# Changing a minibinder against a YpiF family protein

The target is a YpiF family protein from Domibacillus, possibly a single domain of it. The binder is a 72-residue miniprotein.

Target sequence: MNWNGKDAALVEQQKNYIDTVLIPLVPLDFGTEFRQSAEQYEFIGLLADFLERQFKGRVVVTPPYAYVSEMAGNAALWSERARSAAFKHVFFLTADSMWRTRENELGGSVILVPSVPLGDMEESVKHSLISHQAKQLIQTVVEKWQDNIE

Starting binder: MERKIKELFKKRAVLIATELEEDGKSMTFFFAVDGDEDNPIEIEIPLDKNGSGYDDVLRQAARKAYEIIEKQ

Co-folded model of the target and the binder:
């Protein structure tokens, strides 16, 4: 489910079944790390798009939370608000390795994916790489849900 | 029966996708069996607006998938 009026109407109608919020979590830098921050945004955005398509009807993908350094911890306000709105699961999707030790601050599960430099790749090459990376994440996402079939 | 379903999904089957149908009235569950992600078992479950939620329909889908797998 995407963050738009049509999908929001479906989420409101089927709130008991659409129980997960996926928050893309990316750094924003206007200085020496400008290109690296933009590449993380692109990479995580493409992965989030894949996961939305894979788990359409369970997952709502938000706009990215894009942070400058001192505002990174404010991502926890988004998880707090999502849980207050009765979303059962909050996942953060990020390539920023600083979250490896800060997961407890967020009030949600962190899916940390090593960044792939996309550079000047052709669009078809980017999508092929993203597809391969995203397929490896399917099992990780399912495990984060801890569904009680087993 | 329930124990056998749990063992199946522990050893052989895994949920790999979900899809809310275009009318918003049902969800399709995709189970890969023995690592075959190219030919998943597809189970469509109606969504009751007043129903118990995702976990209930997931269990319904798993039971139907088990019945299909046992016939193979």

The site includes the target's Q54, F55, K56 and G57, which pair with the binder's first strand, and a neighboring stretch from L10 to I18. All structures and binding outcomes here are predictions drawn from computer models of the interface, not measurements.

Each round is compared with the parent sequence, the best design so far, and changes are kept only where stated.

## Round 1: F9L

Predicted affinity decreases with F9L. The phenylalanine, in the binder's first helix, rests against target I149. The smaller leucine gives no reliable model of the complex, so the cause is unclear.

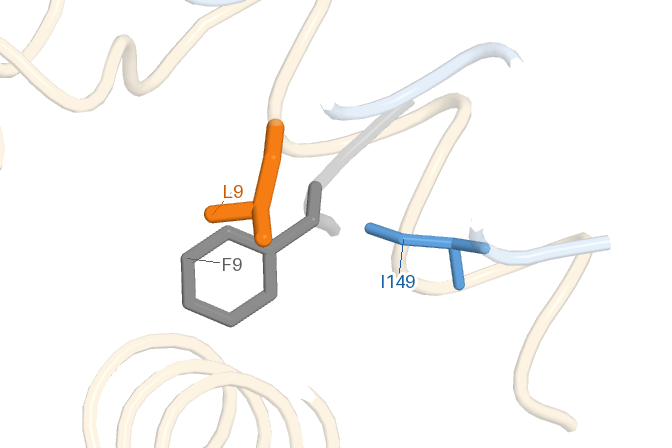
F9L near target I149, with the old side chain gray, the new one orange and target residues blue. Here and below, any dashes link polar atoms that lie close in one sampled model; the description keeps to bonds found in a majority of the models.

## Round 2: A17L+L20F

This pair scores far below the parent sequence. On the binder's first strand, A17 touches target Q54, while L20 lies against target M1, L10 and G57. Two larger side chains may crowd the strand, but the pose is too uncertain to tell.

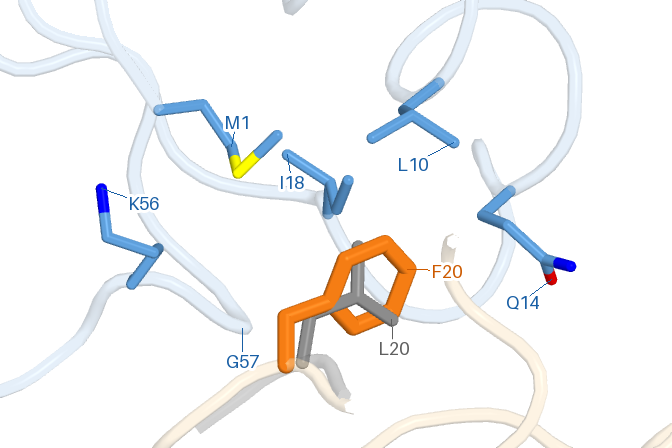
L20F with target M1, L10, Q14, I18, K56 and G57.

## Round 3: F9W+D48R

With F9W+D48R, predicted affinity decreases. The tryptophan loses phenylalanine's contact with target I149, while the arginine, in a binder loop, keeps the backbone hydrogen bond to target Y17. That points tentatively to position 9, although the charge reversal could also matter.

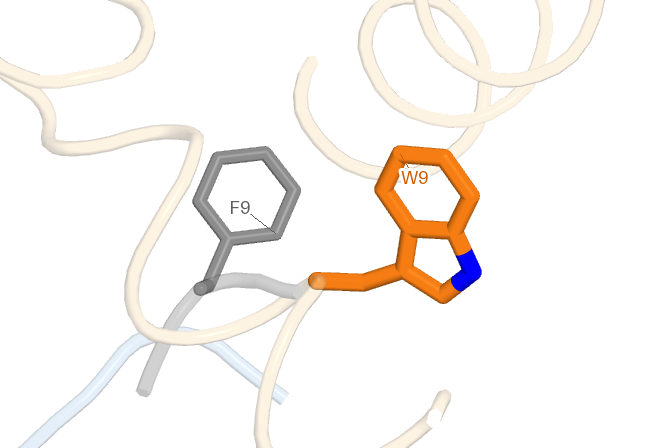
F9W, with the old binder overlaid on the new pose and no target residue near enough to draw.

## Round 4: K10S+I16T

K10S+I16T scores about level with the parent sequence. Neither lysine nor serine at binder position 10 holds a steady contact. On the strand, threonine loses isoleucine's backbone bond to target Q54 and only grazes that residue, F55 and I138, at no evident cost.

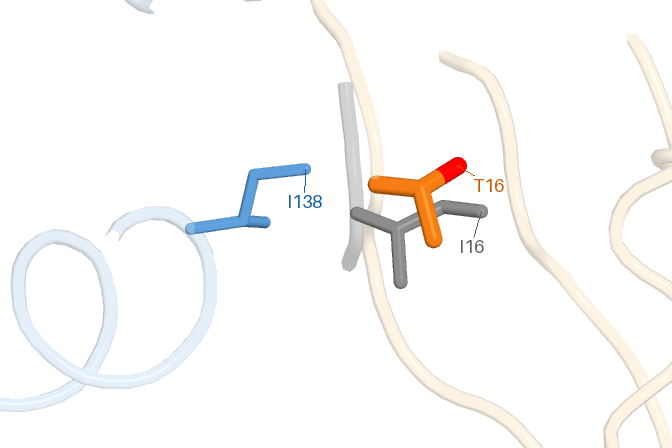
I16T beside target I138.

## Round 5: L20I

Predicted affinity increases, and L20I enters the parent sequence. Isoleucine keeps leucine's contacts with target L10 and G57, gives up M1 and the backbone bond to K56, and reaches Q14 and I18. Binder V14 and L15 also pick up target Q139.

Isoleucine is as large as leucine but branches closer to the backbone. That shape suits strands and may fit this partly hydrophobic patch better.

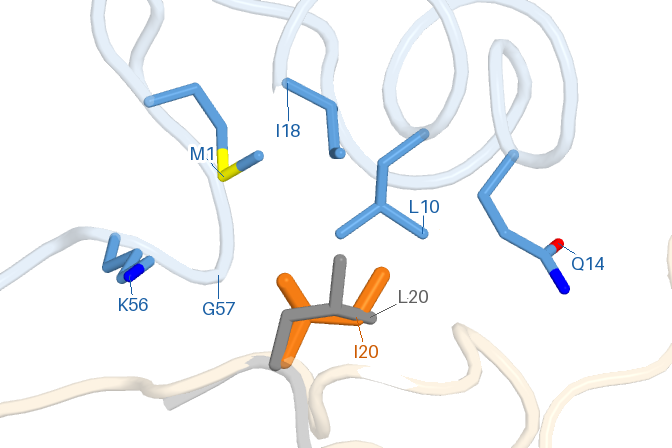
L20I among target M1, L10, Q14, I18, K56 and G57.

## Round 6: I16S+A17M

The design carrying I16S+A17M scores below the parent sequence. Serine loses the backbone bond to target Q54, and methionine simply touches Q54 as alanine does. The binder's Q139 contacts also disappear. Since threonine at 16 loses the same bond harmlessly, bulk at 17 is a plausible but unproven culprit.

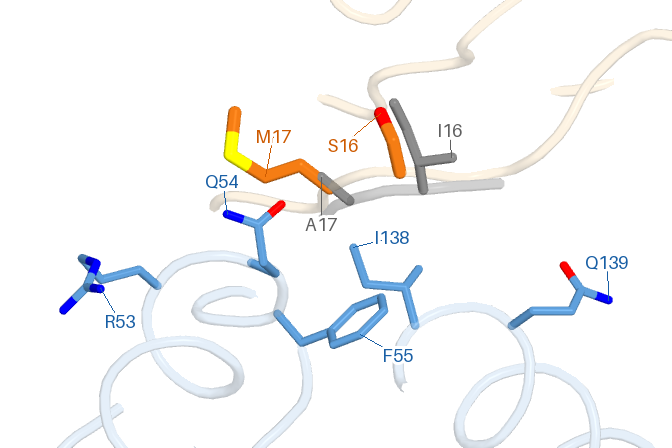
I16S+A17M with target R53, Q54, F55, I138 and Q139.

## Round 7: I16W

I16W leaves predicted affinity essentially unchanged. The backbone bond to target Q54 survives, and the large ring lies against target K135 and I138. Covering more surface here brings no apparent reward.

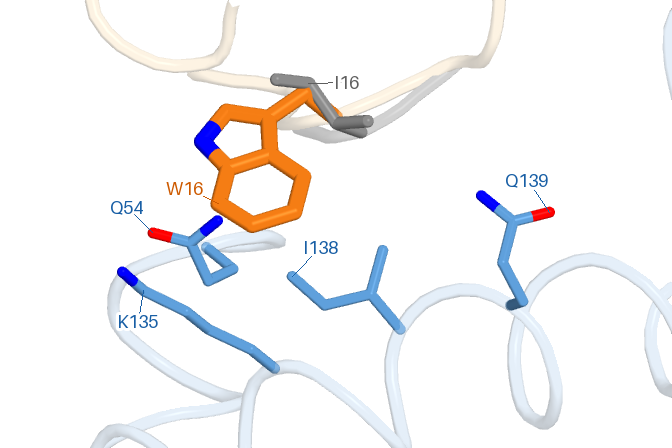
I16W with target Q54, K135, I138 and Q139.

## Round 8: L47N+D55Y

Predicted affinity decreases sharply. In the binder's loop, L47 sits against target Q14 and Y17, but asparagine retains only Y17. In the second helix, tyrosine replaces D55's salt bridge to target K88 with hydrogen bonds to target R58, H89 and D147.

The change also removes a negative charge near D147, which should help. The lost hydrophobic packing, the lost salt bridge or both may outweigh that relief.

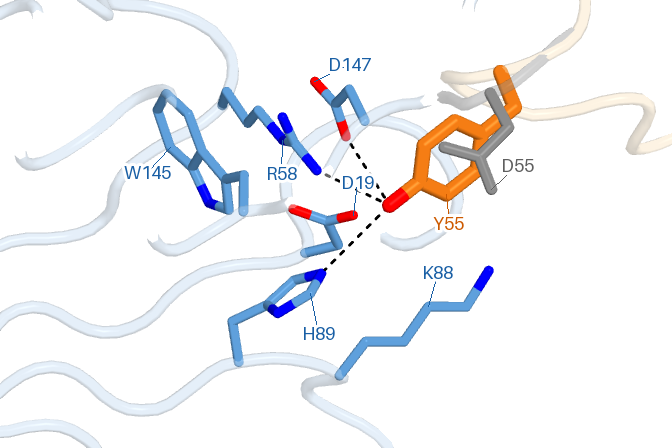
D55Y with target D19, R58, K88, H89, W145 and D147.

## Round 9: L15I+G24D

Together, these changes score below the parent sequence. On the strand, position 15 trades a backbone bond to target Q139 for contact with V142. In the following loop, aspartate loses glycine's backbone bond to target Q14, and binder D23 and L47 let go of target Q13 and Q14, respectively. A further negative charge beside binder E22 and D23 may unsettle the loop.

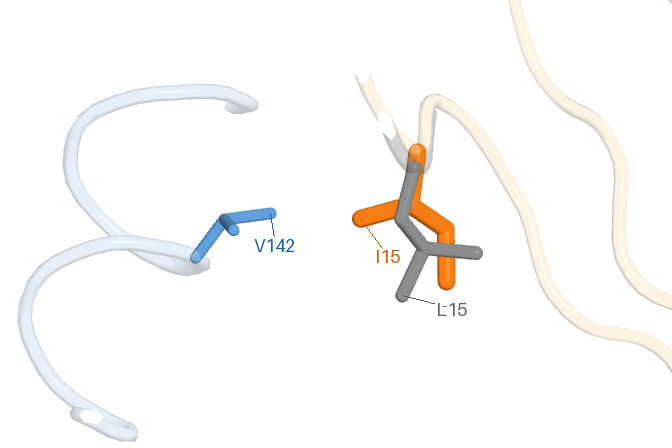
L15I beside target V142.

## Round 10: E22D+D48E

Predicted affinity holds steady with E22D+D48E. Binder E22 only brushes the target, whereas aspartate forms a salt bridge with target K56. Position 48 keeps its backbone bond to target Y17. The new charge pair brings no net gain, perhaps because water competes for such bridges.

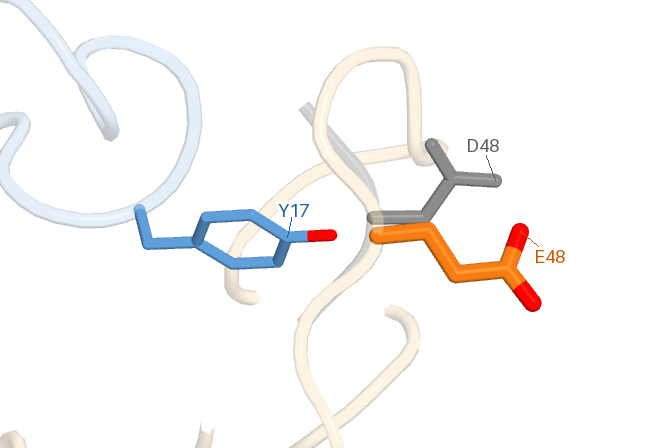
D48E beside target Y17.

## Round 11: K6N+T18Q

K6N+T18Q scores below the parent sequence. Asparagine removes the first helix's salt bridge to target E150. Glutamine keeps threonine's backbone pairing with target Q54 and K56 and touches F55, but loses the bond to G57. Either change could account for the decline.

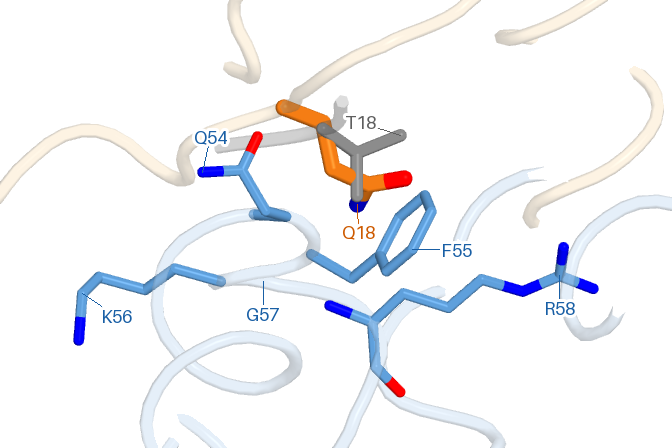
T18Q with target Q54, F55, K56, G57 and R58.

## Round 12: I20V+D48A

Predicted affinity decreases with this pair. Valine touches target M1, L10 and G57 but misses Q14 and I18, which isoleucine reaches. Alanine preserves the backbone bond to target Y17. Being one carbon short at binder position 20 is the likelier problem, suggesting that branching alone is not enough.

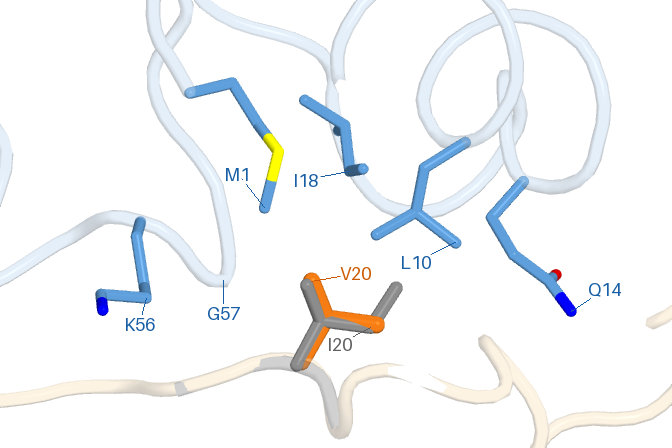
I20V among target M1, L10, Q14, I18, K56 and G57.

## Round 13: L15I

On its own, L15I scores much like the parent sequence. This time it keeps the backbone bond to target Q139 while adding contact with V142. The decrease in round 9 therefore probably comes from G24D, alone or in combination.

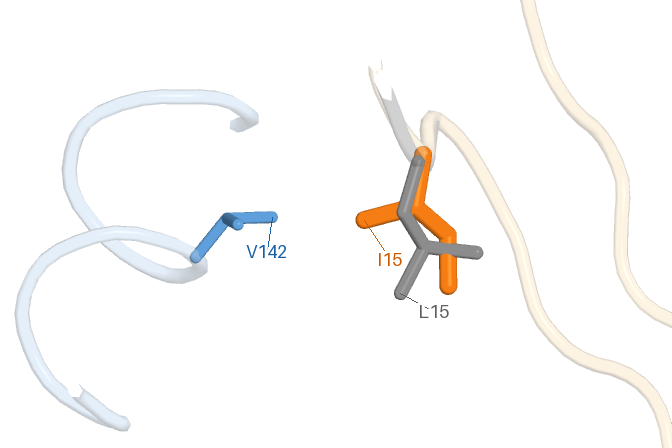
L15I next to target V142.

## Round 14: G24Q

G24Q makes little difference to predicted affinity. In place of glycine's backbone bond to target Q14, glutamine hydrogen-bonds to Q13 and Q14 and touches L10, while binder L15, I16 and D23 lose backbone bonds. The loop evidently has room for a side chain, so aspartate's charge or shape better explains round 9.

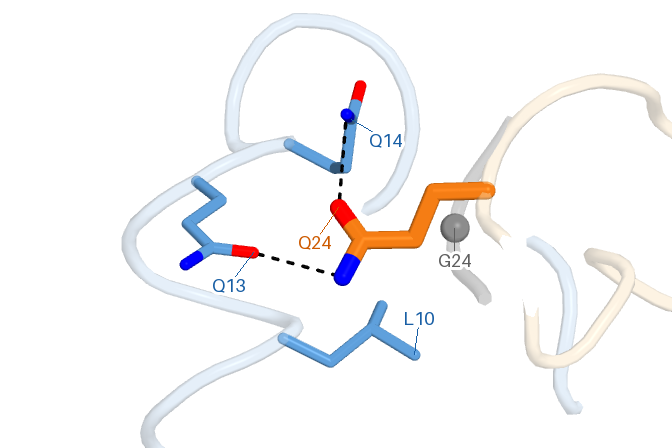
G24Q with target L10, Q13 and Q14.

## Round 15: T18S+V57T

This design scores below the parent sequence. Serine still pairs with the backbone of target Q54 and K56, but no longer G57. In the binder's second helix, threonine touches target Y17 just as valine does. Both changes reduce hydrophobic surface, which may explain the drop, though their effects cannot be separated.

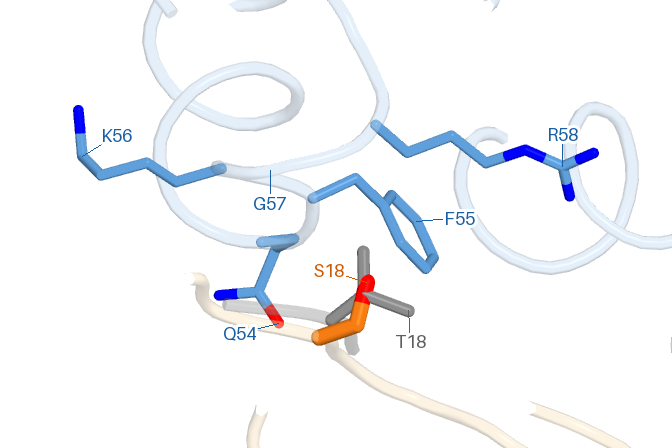
T18S with target Q54, F55, K56, G57 and R58.

## Round 16: T18N+G53T

Predicted affinity increases with T18N+G53T, and both join the parent sequence. Asparagine keeps the backbone pairing with target Q54 and K56, rests on F55, and uses its side chain to hydrogen-bond to the backbone of F55 and K56. Binder position 53, in a loop, only skims target N16 and Y17 before and after, but neighboring S52 gains a hydrogen bond to Y17.

Asparagine loses the G57 bond, as glutamine and serine do, so that loss alone cannot explain their results. Its amide may have just the reach to meet the target's backbone, though G53T could share the credit.

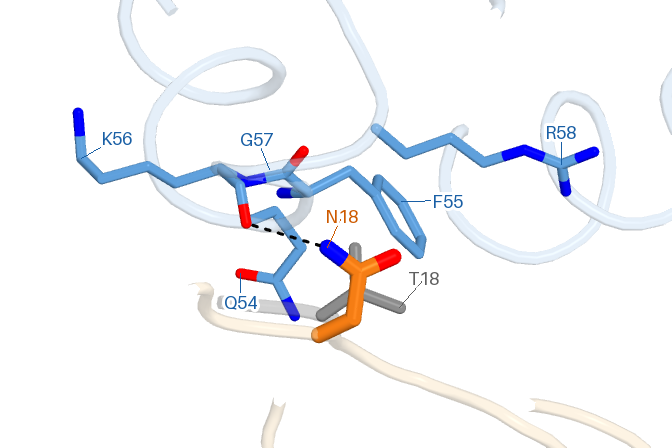
T18N with target Q54, F55, K56, G57 and R58.

## Round 17: D23N

Predicted affinity stays about the same with D23N. The aspartate has no stable target contact in the parent sequence, and asparagine only grazes target Q13. The charge at this loop position seems to matter little.

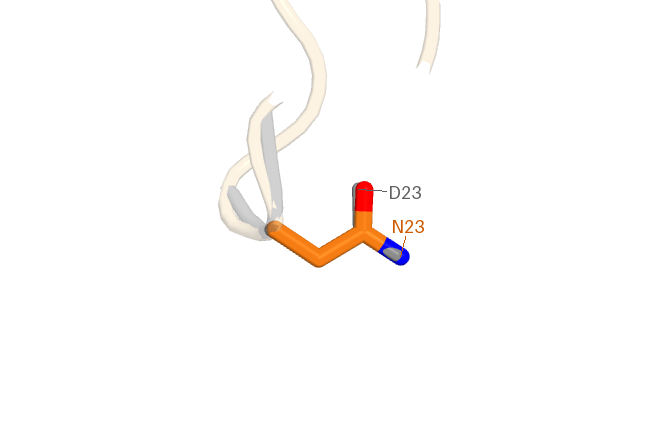
D23N, with no target residue close enough to show.

## Round 18: E19D+K49N

E19D+K49N scores above the parent sequence and is carried forward. Binder position 19 remains in slight contact with target K56. The lysine at 49 hardly reaches target Y17, whereas asparagine hydrogen-bonds to Q14 and the backbone of Q13, and its own backbone bonds to Y17. Binder L47 adds a backbone bond to Q14.

A short, neutral amide can both donate and accept hydrogen bonds, which suits this polar patch. K49N is thus the likelier contributor, though it is not tested alone. The gain comes despite binder F9 and L58 losing target I149.

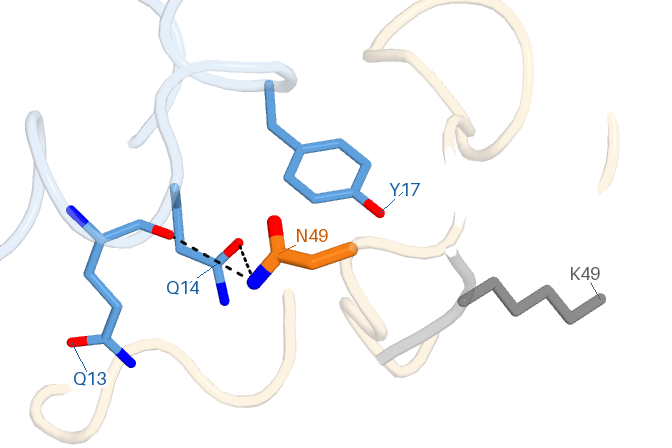
K49N with target Q13, Q14 and Y17, the old binder overlaid on the new pose.

## Round 19: L47V+S52K

With L47V+S52K, predicted affinity decreases steeply. Valine still touches target Y17 but loses leucine's packing and backbone bond at Q14. Lysine exchanges serine's hydrogen bond to Y17 for packing there and a backbone bond to target N16. Binder N18 also loses its side-chain bonds.

As in round 8, replacing L47 accompanies a lost Q14 contact and a large drop, although a second change is present both times.

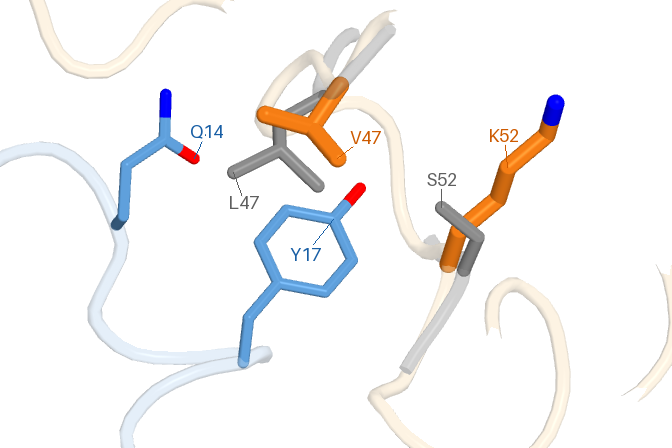
L47V+S52K with target Q14 and Y17.

## What this target wants from a binder

The best design comes from round 18. It carries T18N+E19D+L20I+K49N+G53T, scores far above the starting binder and has a confidently modeled interface.

Final binder: MERKIKELFKKRAVLIANDIEEDGKSMTFFFAVDGDEDNPIEIEIPLDNNGSTYDDVLRQAARKAYEIIEKQ

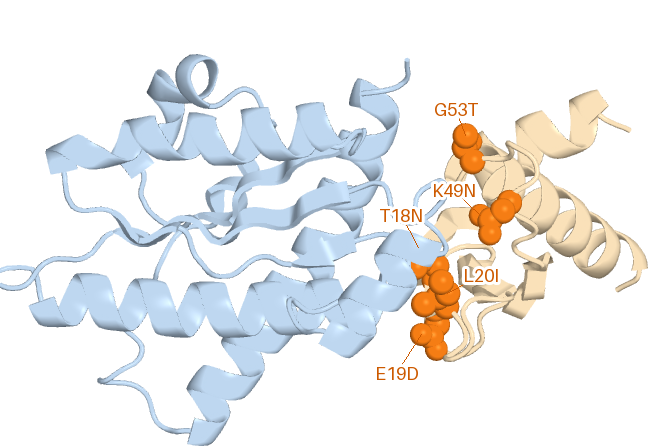
The final complex, with the target pale blue, the binder pale orange and side chains that differ from the start as orange spheres.

The predictions favor a binder strand paired with the backbone of target Q54 and K56. Binder position 18 does best with asparagine, whose amide reaches that backbone, and position 20 with isoleucine, lying against target Q14, K56 and G57. Alanine is the safer choice at 17.

They also favor a loop and helix fitted around target Q13, Q14, N16 and Y17. Here binder L47 and V57 provide hydrophobic packing, N49 and S52 provide short polar side chains, and Y54 bonds to the backbone of N16. Binder D55 supplies a negative charge for target R58 and K88.

The models suggest avoiding aspartate at binder position 24, a shorter or much bulkier residue at 20, and replacements for F9, L47 or D55, though most of this evidence comes from paired changes. Extra contacts at binder positions 15, 16, 22 and 24 bring no predicted gain.